Interviewer: Which surface of the target does this nanobody cover?

Designer: It covers a stretch of strands on a DUF2470 domain-containing protein, along with the N-terminal loop and helix. The structures are model-generated and the binding effects are predicted from them, so neither is measured.

Interviewer: Here is the target sequence: MAHTFDDGTLRGVTGHMNNDHSDDNVLIARAFSPLADVIRAEMVTFDGEAGQWHVITADGSEDVIRVPWPGGPITERPEVRREIVALYDAACARLGVTPRPHS

And here is the starting nanobody, numbered sequentially along its chain: QVQLVESGGGVVQPGRSLRLSCAASGFTISISLMGWYRQAPGKQRELVAYIVGRTGTIRYADSVKGRFTISRDNSKNTMYLQMNSLKPEDTAVYYCARLPYDSYGNRYWGQGTQVTVSS

Structure prediction before any mutation:
Amino acid sequence: MAHTFDDGTLRGVTGHMNNDHSDDNVLIARAFSPLADVIRAEMVTFDGEAGQWHVITADGSEDVIRVPWPGGPITERPEVRREIVALYDAACARLGVTPRPHS
Amino acid sequence: QVQLVESGGGVVQPGRSLRLSCAASGFTISISLMGWYRQAPGKQRELVAYIVGRTGTIRYADSVKGRFTISRDNSKNTMYLQMNSLKPEDTAVYYCARLPYDSYGNRYWGQGTQVTVSS
């Protein structure tokens, strides 16, 4: 069973992604969603094995997708940031987009 | 064993309301990502609404926003969908779901409850 993070970690990470990195959500969803033409995405939640995004396509289709962490299962909050950065970089590579520098 | 049992469907005229229930067993909805989906004849199953267990965050598909309300009673391990201002295009089988939590992305579905909106 995948590790379950506490409420504060879930809200902190998803809030940061949705408020400060909304374009990263769209890139990740475009790279890994089975749905074509994703135009909006927000991070819904995550666990030790994957992140989950609500996606909306140009034709109005909506679903929640689940994208495994590139580094595999995790249990700690700093690992979540590491895996999101890795996932963003992998999305950029798949889409042919130059990734922004990480801070 | 994970089980989801929907109830509350029926036949109603446009503009009326229905309330669907989803009784969950074998897991705790208060820590799960739970959703309502619907499937009209000949169409793909589509997202209606979801609630994030631990945070309580709620989101709706654009087609139902302002008309439908998702809620839950954690003490009864039960999720609800209040459907107001029903339209013929809301006609579908409605499913509750536990959205994926494993590495295969498996979803657990109820058997569904029919909602028919017609004059």
């Amino acid at each position: 069973m995948a590790h379950t993070f506490d409420d504060g970690t879930l809200r902190g990470v998803t809030g940061h992604m949705n408020n400060d990195h909304s374009d990263d959500n769209v890139l990740i969803a475009r790279a890994f969603s089975p749905l074509a033409d994703v135009i909006r995405a927000e991070m819904v939640t995550f666990d030790g094995e994957a992140g989950q995004w609500h996606v909306i396509t140009a034709d109005g289709s909506e679903d929640v997708i689940r994208v495994p962490w590139p580094g595999g299962p995790i249990t700690e909050r700093p690992e979540v940031r590491r895996e999101i950065v890795a996932l963003y970089d992998a999305a950029c590579a798949r889409l042919g987009v130059t990734p922004r520098p990480h801070s | 064993q994970v089980q989801l049992v929907e109830s509350g469907g029926g036949v109603v005229q446009p503009g009326r309301s229905l309330r669907l229930s989803c009784a969950a067993s074998g897991f705790t909805i208060s820590i799960s990502l739970m959703g309502w989906y619907r499937q009209a004849p000949g169409k793909q199953r589509e997202l209606v609404a979801y609630i994030v267990g631990r945070t309580g965050t709620i989101r709706y598909a654009d087609s139902v926003k302002g008309r439908f309300t998702i809620s839950r009673d954690n003490s009864k391990n039960t999720m609800y969908l209040q459907m107001n201002s029903l339209k013929p295009e809301d006609t579908a089988v409605y499913y509750c779901a536990r959205l994926p939590y494993d590495s295969y992305g498996n979803r657990y579905w109820g058997q569904g409850t029919q909602v028919t909106v017609s004059s």

Each mutant is compared with the reference, the best design so far. What does L33F do?

Designer: The binder's Leu33, in CDR1, rests against target Val44. With phenylalanine, predicted affinity decreases sharply, and no reliable binding arrangement emerges. The ring may be too bulky for this space.

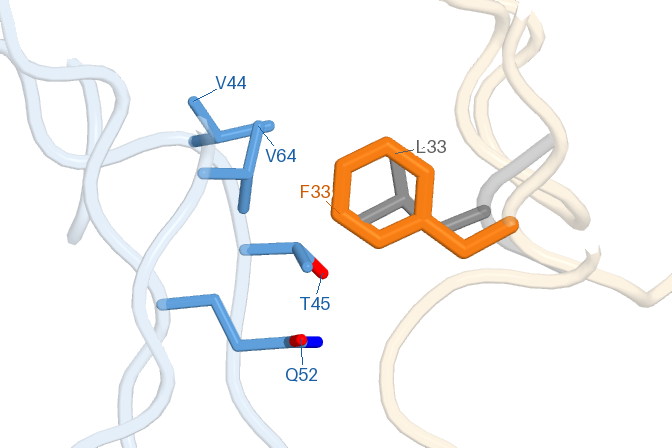
L33F near target Val44, Thr45, Gln52 and Val64, with the old side chain gray, the new one orange and target residues blue. Each close-up shows one of several predicted models, with close polar atoms joined by dashes; some don't hold up in repeat predictions, and the text doesn't count them.

Interviewer: What about D102G, in CDR3?

Designer: The binder's Asp102 hydrogen-bonds through its backbone to target Arg66. The swap brings a large decrease in predicted affinity and leaves the pose uncertain. Glycine could make the same backbone bond, so its flexibility may be unsettling the loop.

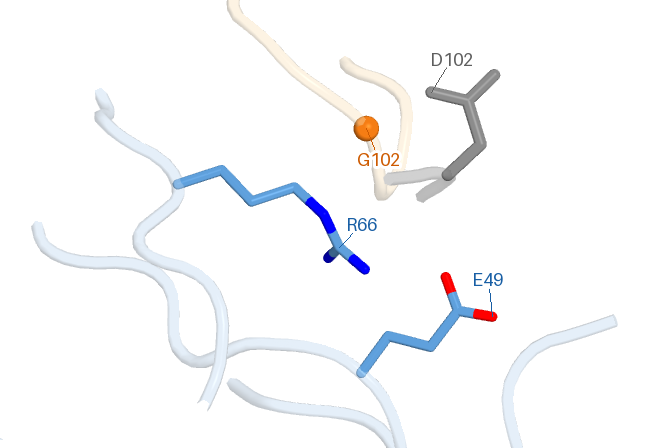
D102G with target Glu49 and Arg66.

Interviewer: And G105N, in the same loop?

Designer: The binder's Gly105 has no consistent contact with the target. Predicted affinity increases, and this mutant becomes the reference. The asparagine only grazes target Arg66, which is too little to explain the gain.

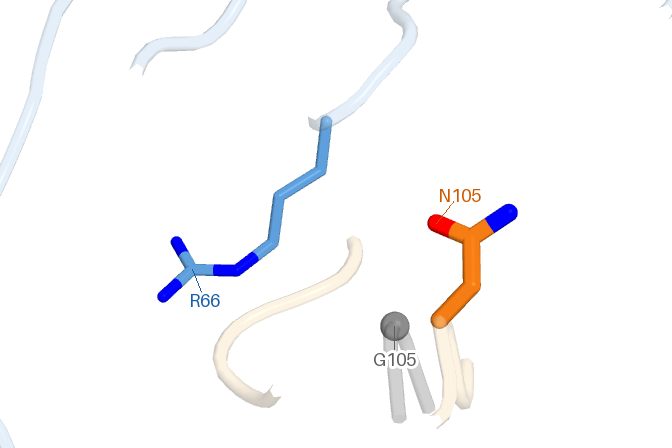
G105N with target Arg66.

Interviewer: How does R107E fare?

Designer: Arg107, in CDR3, forms a salt bridge with target Asp63 and a hydrogen bond to the backbone of target Val64. Reversing its charge decreases predicted affinity greatly. The mutant cannot be placed with confidence, but glutamate would presumably repel the aspartate that arginine attracts.

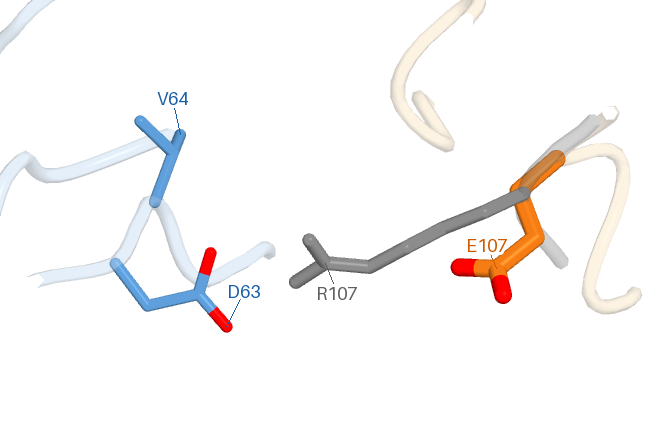
R107E laid onto the earlier design's pose, with target Asp63 and Val64.

Interviewer: What happens with Y104D?

Designer: Tyr104, in CDR3, makes no lasting target contact. Predicted affinity increases, so the swap joins G105N in the reference. The aspartate has no steady partner either, but binder Tyr101 now lies against target Thr45 and Asp47 and hydrogen-bonds to the backbone of target Phe46. The benefit may be indirect, through a change in how the loop sits.

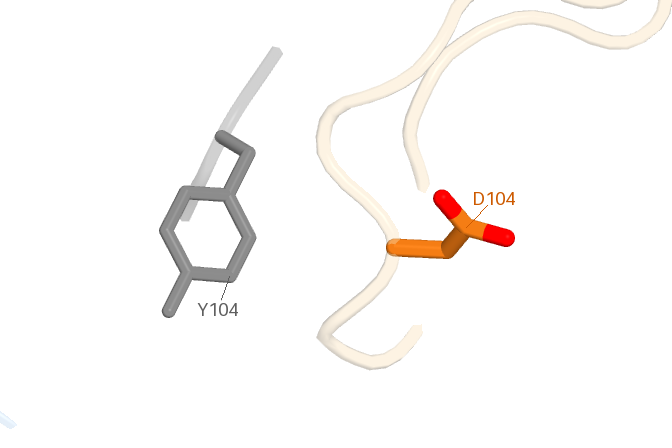
Y104D, with the old binder laid onto the new pose and no target residue close enough to draw.

Interviewer: And L99Q?

Designer: Leu99, in CDR3, makes a hydrophobic contact with target Val64. Here predicted affinity decreases steeply. Glutamine merely brushes target Gln52 and Val64, and binder Tyr101 loses its new contacts. A polar amide probably suits the valine poorly, leaving the loop less well supported.

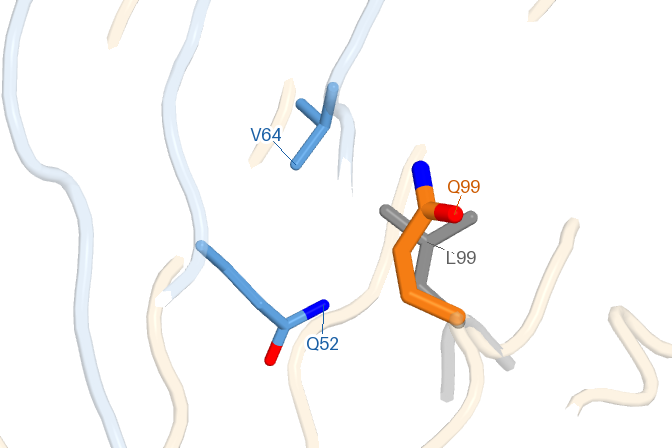
L99Q with target Gln52 and Val64.

Interviewer: What does S103R change?

Designer: In the reference, Ser103 of CDR3 touches target Met1 and Ala2, with hydrogen bonds to the Ala2 backbone and target Glu49. Predicted affinity is essentially unchanged, so serine stays. Arginine touches all three and forms a salt bridge with Glu49, while binder Tyr37 settles against target Asp63. The new charge pair may only make up for the lost hydrogen bonds.

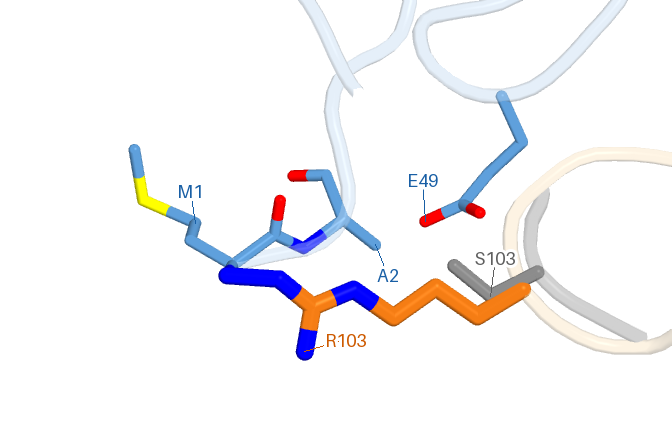
S103R with target Met1, Ala2 and Glu49.

Interviewer: How about T55Y, in CDR2?

Designer: The binder's Thr55 sits against Leu10 and Arg11 of the target helix, and its backbone hydrogen-bonds to Arg11. A large decrease in predicted affinity follows. Tyrosine contacts target Asp7 and Arg11 without that bond, binder Arg54 leaves Leu10, and binder Tyr101 loses target Phe46 and Asp47. The big ring probably shifts the binder enough to disturb both loops.

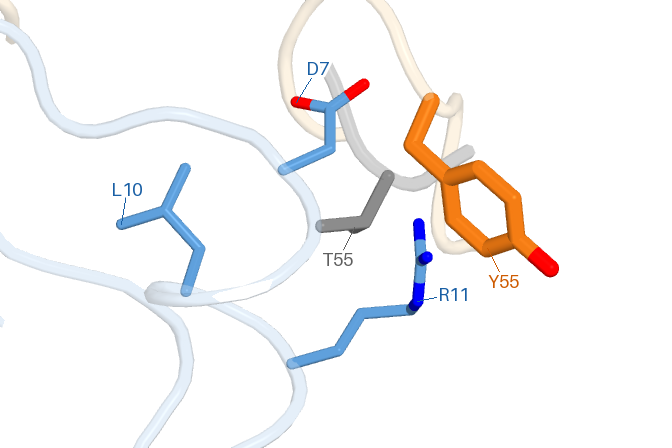
T55Y with target Asp7, Leu10 and Arg11.

Interviewer: And S103A?

Designer: This removes the hydroxyl from binder Ser103, which contacts target Met1, Ala2 and Glu49. Predicted affinity holds about level, and the reference stands. Alanine keeps only the Met1 contact, suggesting that the serine's hydrogen bonds contribute little.

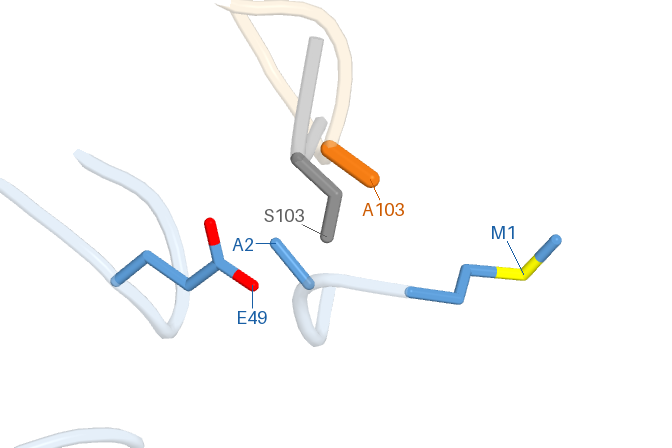
S103A with target Met1, Ala2 and Glu49.

Interviewer: What comes of L33V?

Designer: In this reference, binder Leu33 lightly touches target Val44, Thr45, Gln52 and Val64. Shortening it decreases predicted affinity sharply. Valine skims only Thr45 and Gln52, although binder Val52 gains a contact with Thr45 and binder Asp102 a hydrogen bond to the target's Ala2 backbone. Since phenylalanine also does badly, leucine's size and shape seem to matter more than its light contacts suggest.

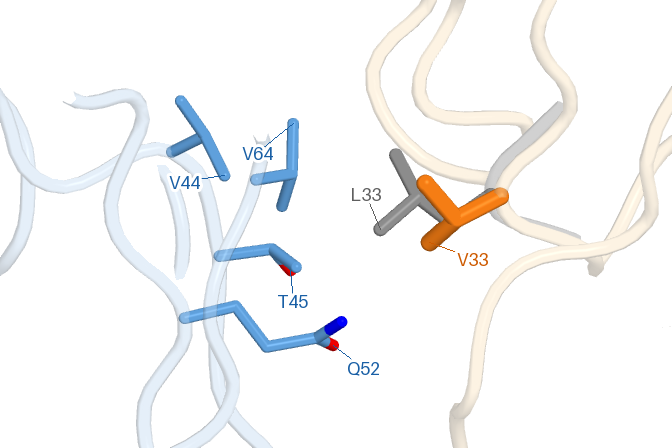
L33V with target Val44, Thr45, Gln52 and Val64.

Interviewer: What about R59H?

Designer: Arg59, in CDR2, forms a salt bridge with target Glu42. Predicted affinity decreases. Histidine instead leans on target His54 and hydrogen-bonds to it and to target Glu62. Binder Tyr50 and Asp62 lose their respective bonds to those residues, while binder Asp102 gains one to the target's Ala2 backbone. Asp62 also escapes the like charge of Glu62, but the rearrangement apparently cannot replace the salt bridge.

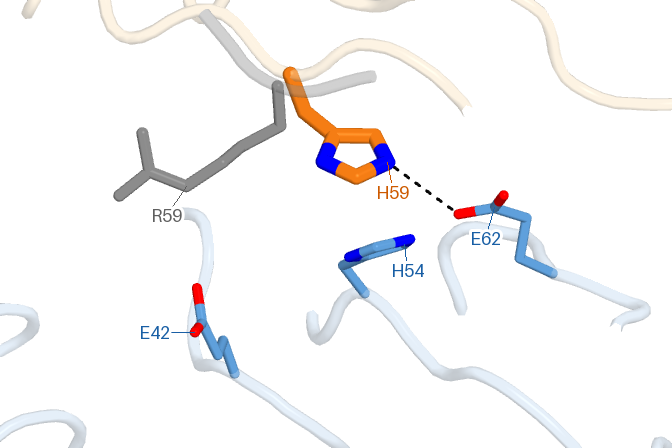
R59H with target Glu42, His54 and Glu62.

Interviewer: And V52I, in the same loop?

Designer: The binder's Val52 just reaches target Val44 and Thr45. Adding a carbon decreases predicted affinity. Isoleucine makes fuller contact with both, so the contacts don't explain the loss, though crowding is possible.

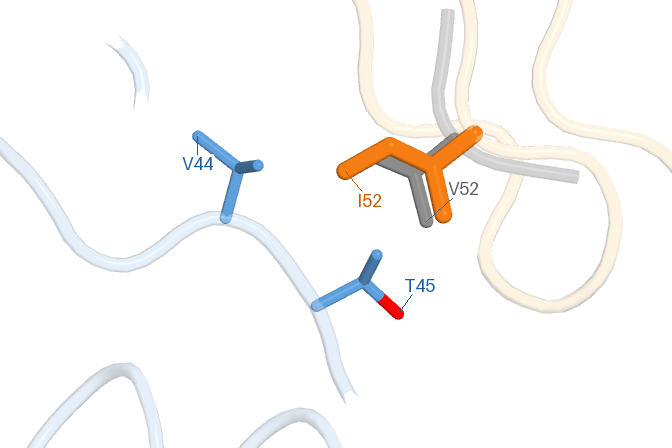
V52I with target Val44 and Thr45.

Interviewer: How does L99Y turn out?

Designer: This puts a ring where binder Leu99 meets target Val64. Predicted affinity decreases by a wide margin, and the complex has no dependable pose. Together with the glutamine result, that suggests the site needs a nonpolar side chain of moderate size.

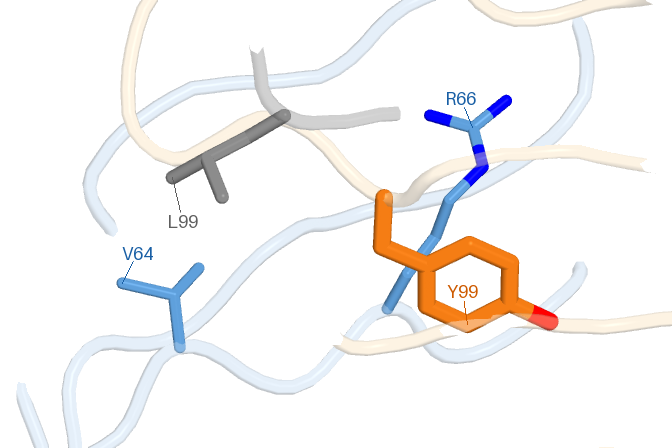
L99Y with target Val64 and Arg66.

Interviewer: What does the reversal N105G do?

Designer: By now, binder Asn105 hydrogen-bonds to target Arg66. Restoring glycine leaves predicted affinity about the same, and the reference keeps asparagine. Glycine has no stable contact, so the bond seems dispensable. The earlier benefit may depend on the neighbouring residue, tyrosine then and aspartate now.

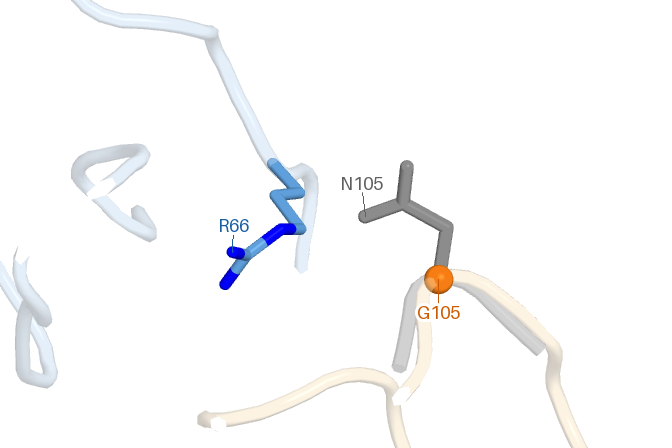
N105G with target Arg66.

Interviewer: And Y50F?

Designer: Tyr50, in CDR2, lies against target Val44, His54 and Val64 and hydrogen-bonds to His54. Without the hydroxyl, predicted affinity increases, making this mutant the reference. Phenylalanine still touches all three, while binder Tyr37 gains packing against target Asp63, and binder Val52 against target Val44 and Thr45. A plain ring probably lets this largely nonpolar patch fit more closely.

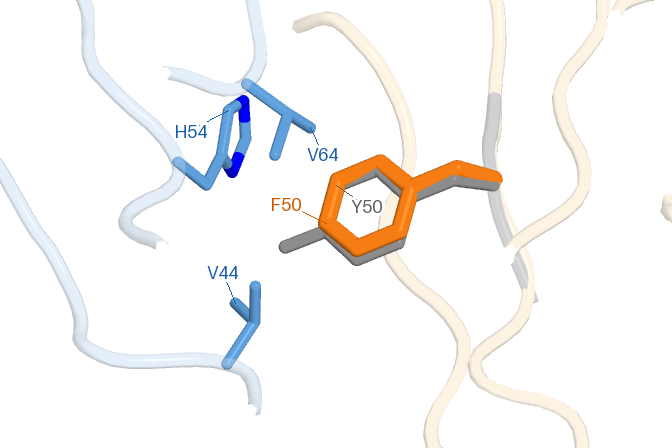
Y50F with target Val44, His54 and Val64.

Interviewer: What about S103V?

Designer: The binder's Ser103 now only brushes target Met1 and Ala2. There is no appreciable change in predicted affinity, so the swap is not kept. Valine rests on Met1, and the position appears tolerant, as it does with arginine and alanine.

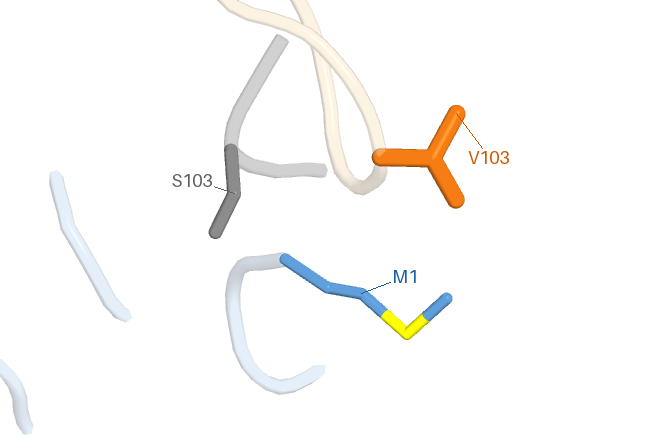
S103V with target Met1, the old binder laid onto the new pose.

Interviewer: Which design is best overall?

Designer: The one carrying Y50F/Y104D/G105N. It shows a large increase in predicted affinity over the start, and its interface is modelled with confidence. Its sequence is: QVQLVESGGGVVQPGRSLRLSCAASGFTISISLMGWYRQAPGKQRELVAFIVGRTGTIRYADSVKGRFTISRDNSKNTMYLQMNSLKPEDTAVYYCARLPYDSDNNRYWGQGTQVTVSS

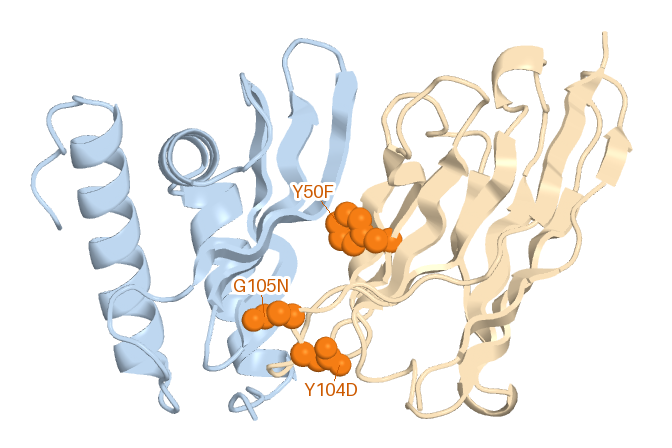
The whole final complex, with the target pale blue, the binder pale orange and side chains that differ from the start as orange spheres.

Interviewer: So what does this target want from a binder?

Designer: The predictions favor closely fitted nonpolar side chains over target Val44 and Val64, supplied by binder Leu33, Phe50, Val52 and Leu99. Around that patch, they favor positive charges at binder Arg59 and Arg107, facing target Glu42 and Asp63, and the small Thr55 against the target helix.

In CDR3, they favor keeping Asp102 and placing aspartate at 104, which seems to help Tyr101 reach target Thr45, Phe46 and Asp47. Binder position 103 accepts varied side chains, and 105 takes asparagine or glycine once Asp104 is present.

They argue against extra bulk at binder positions 33, 52, 55 and 99, a shorter side chain at 33, a polar one at 99, glycine at 102, and giving up either arginine's salt bridge.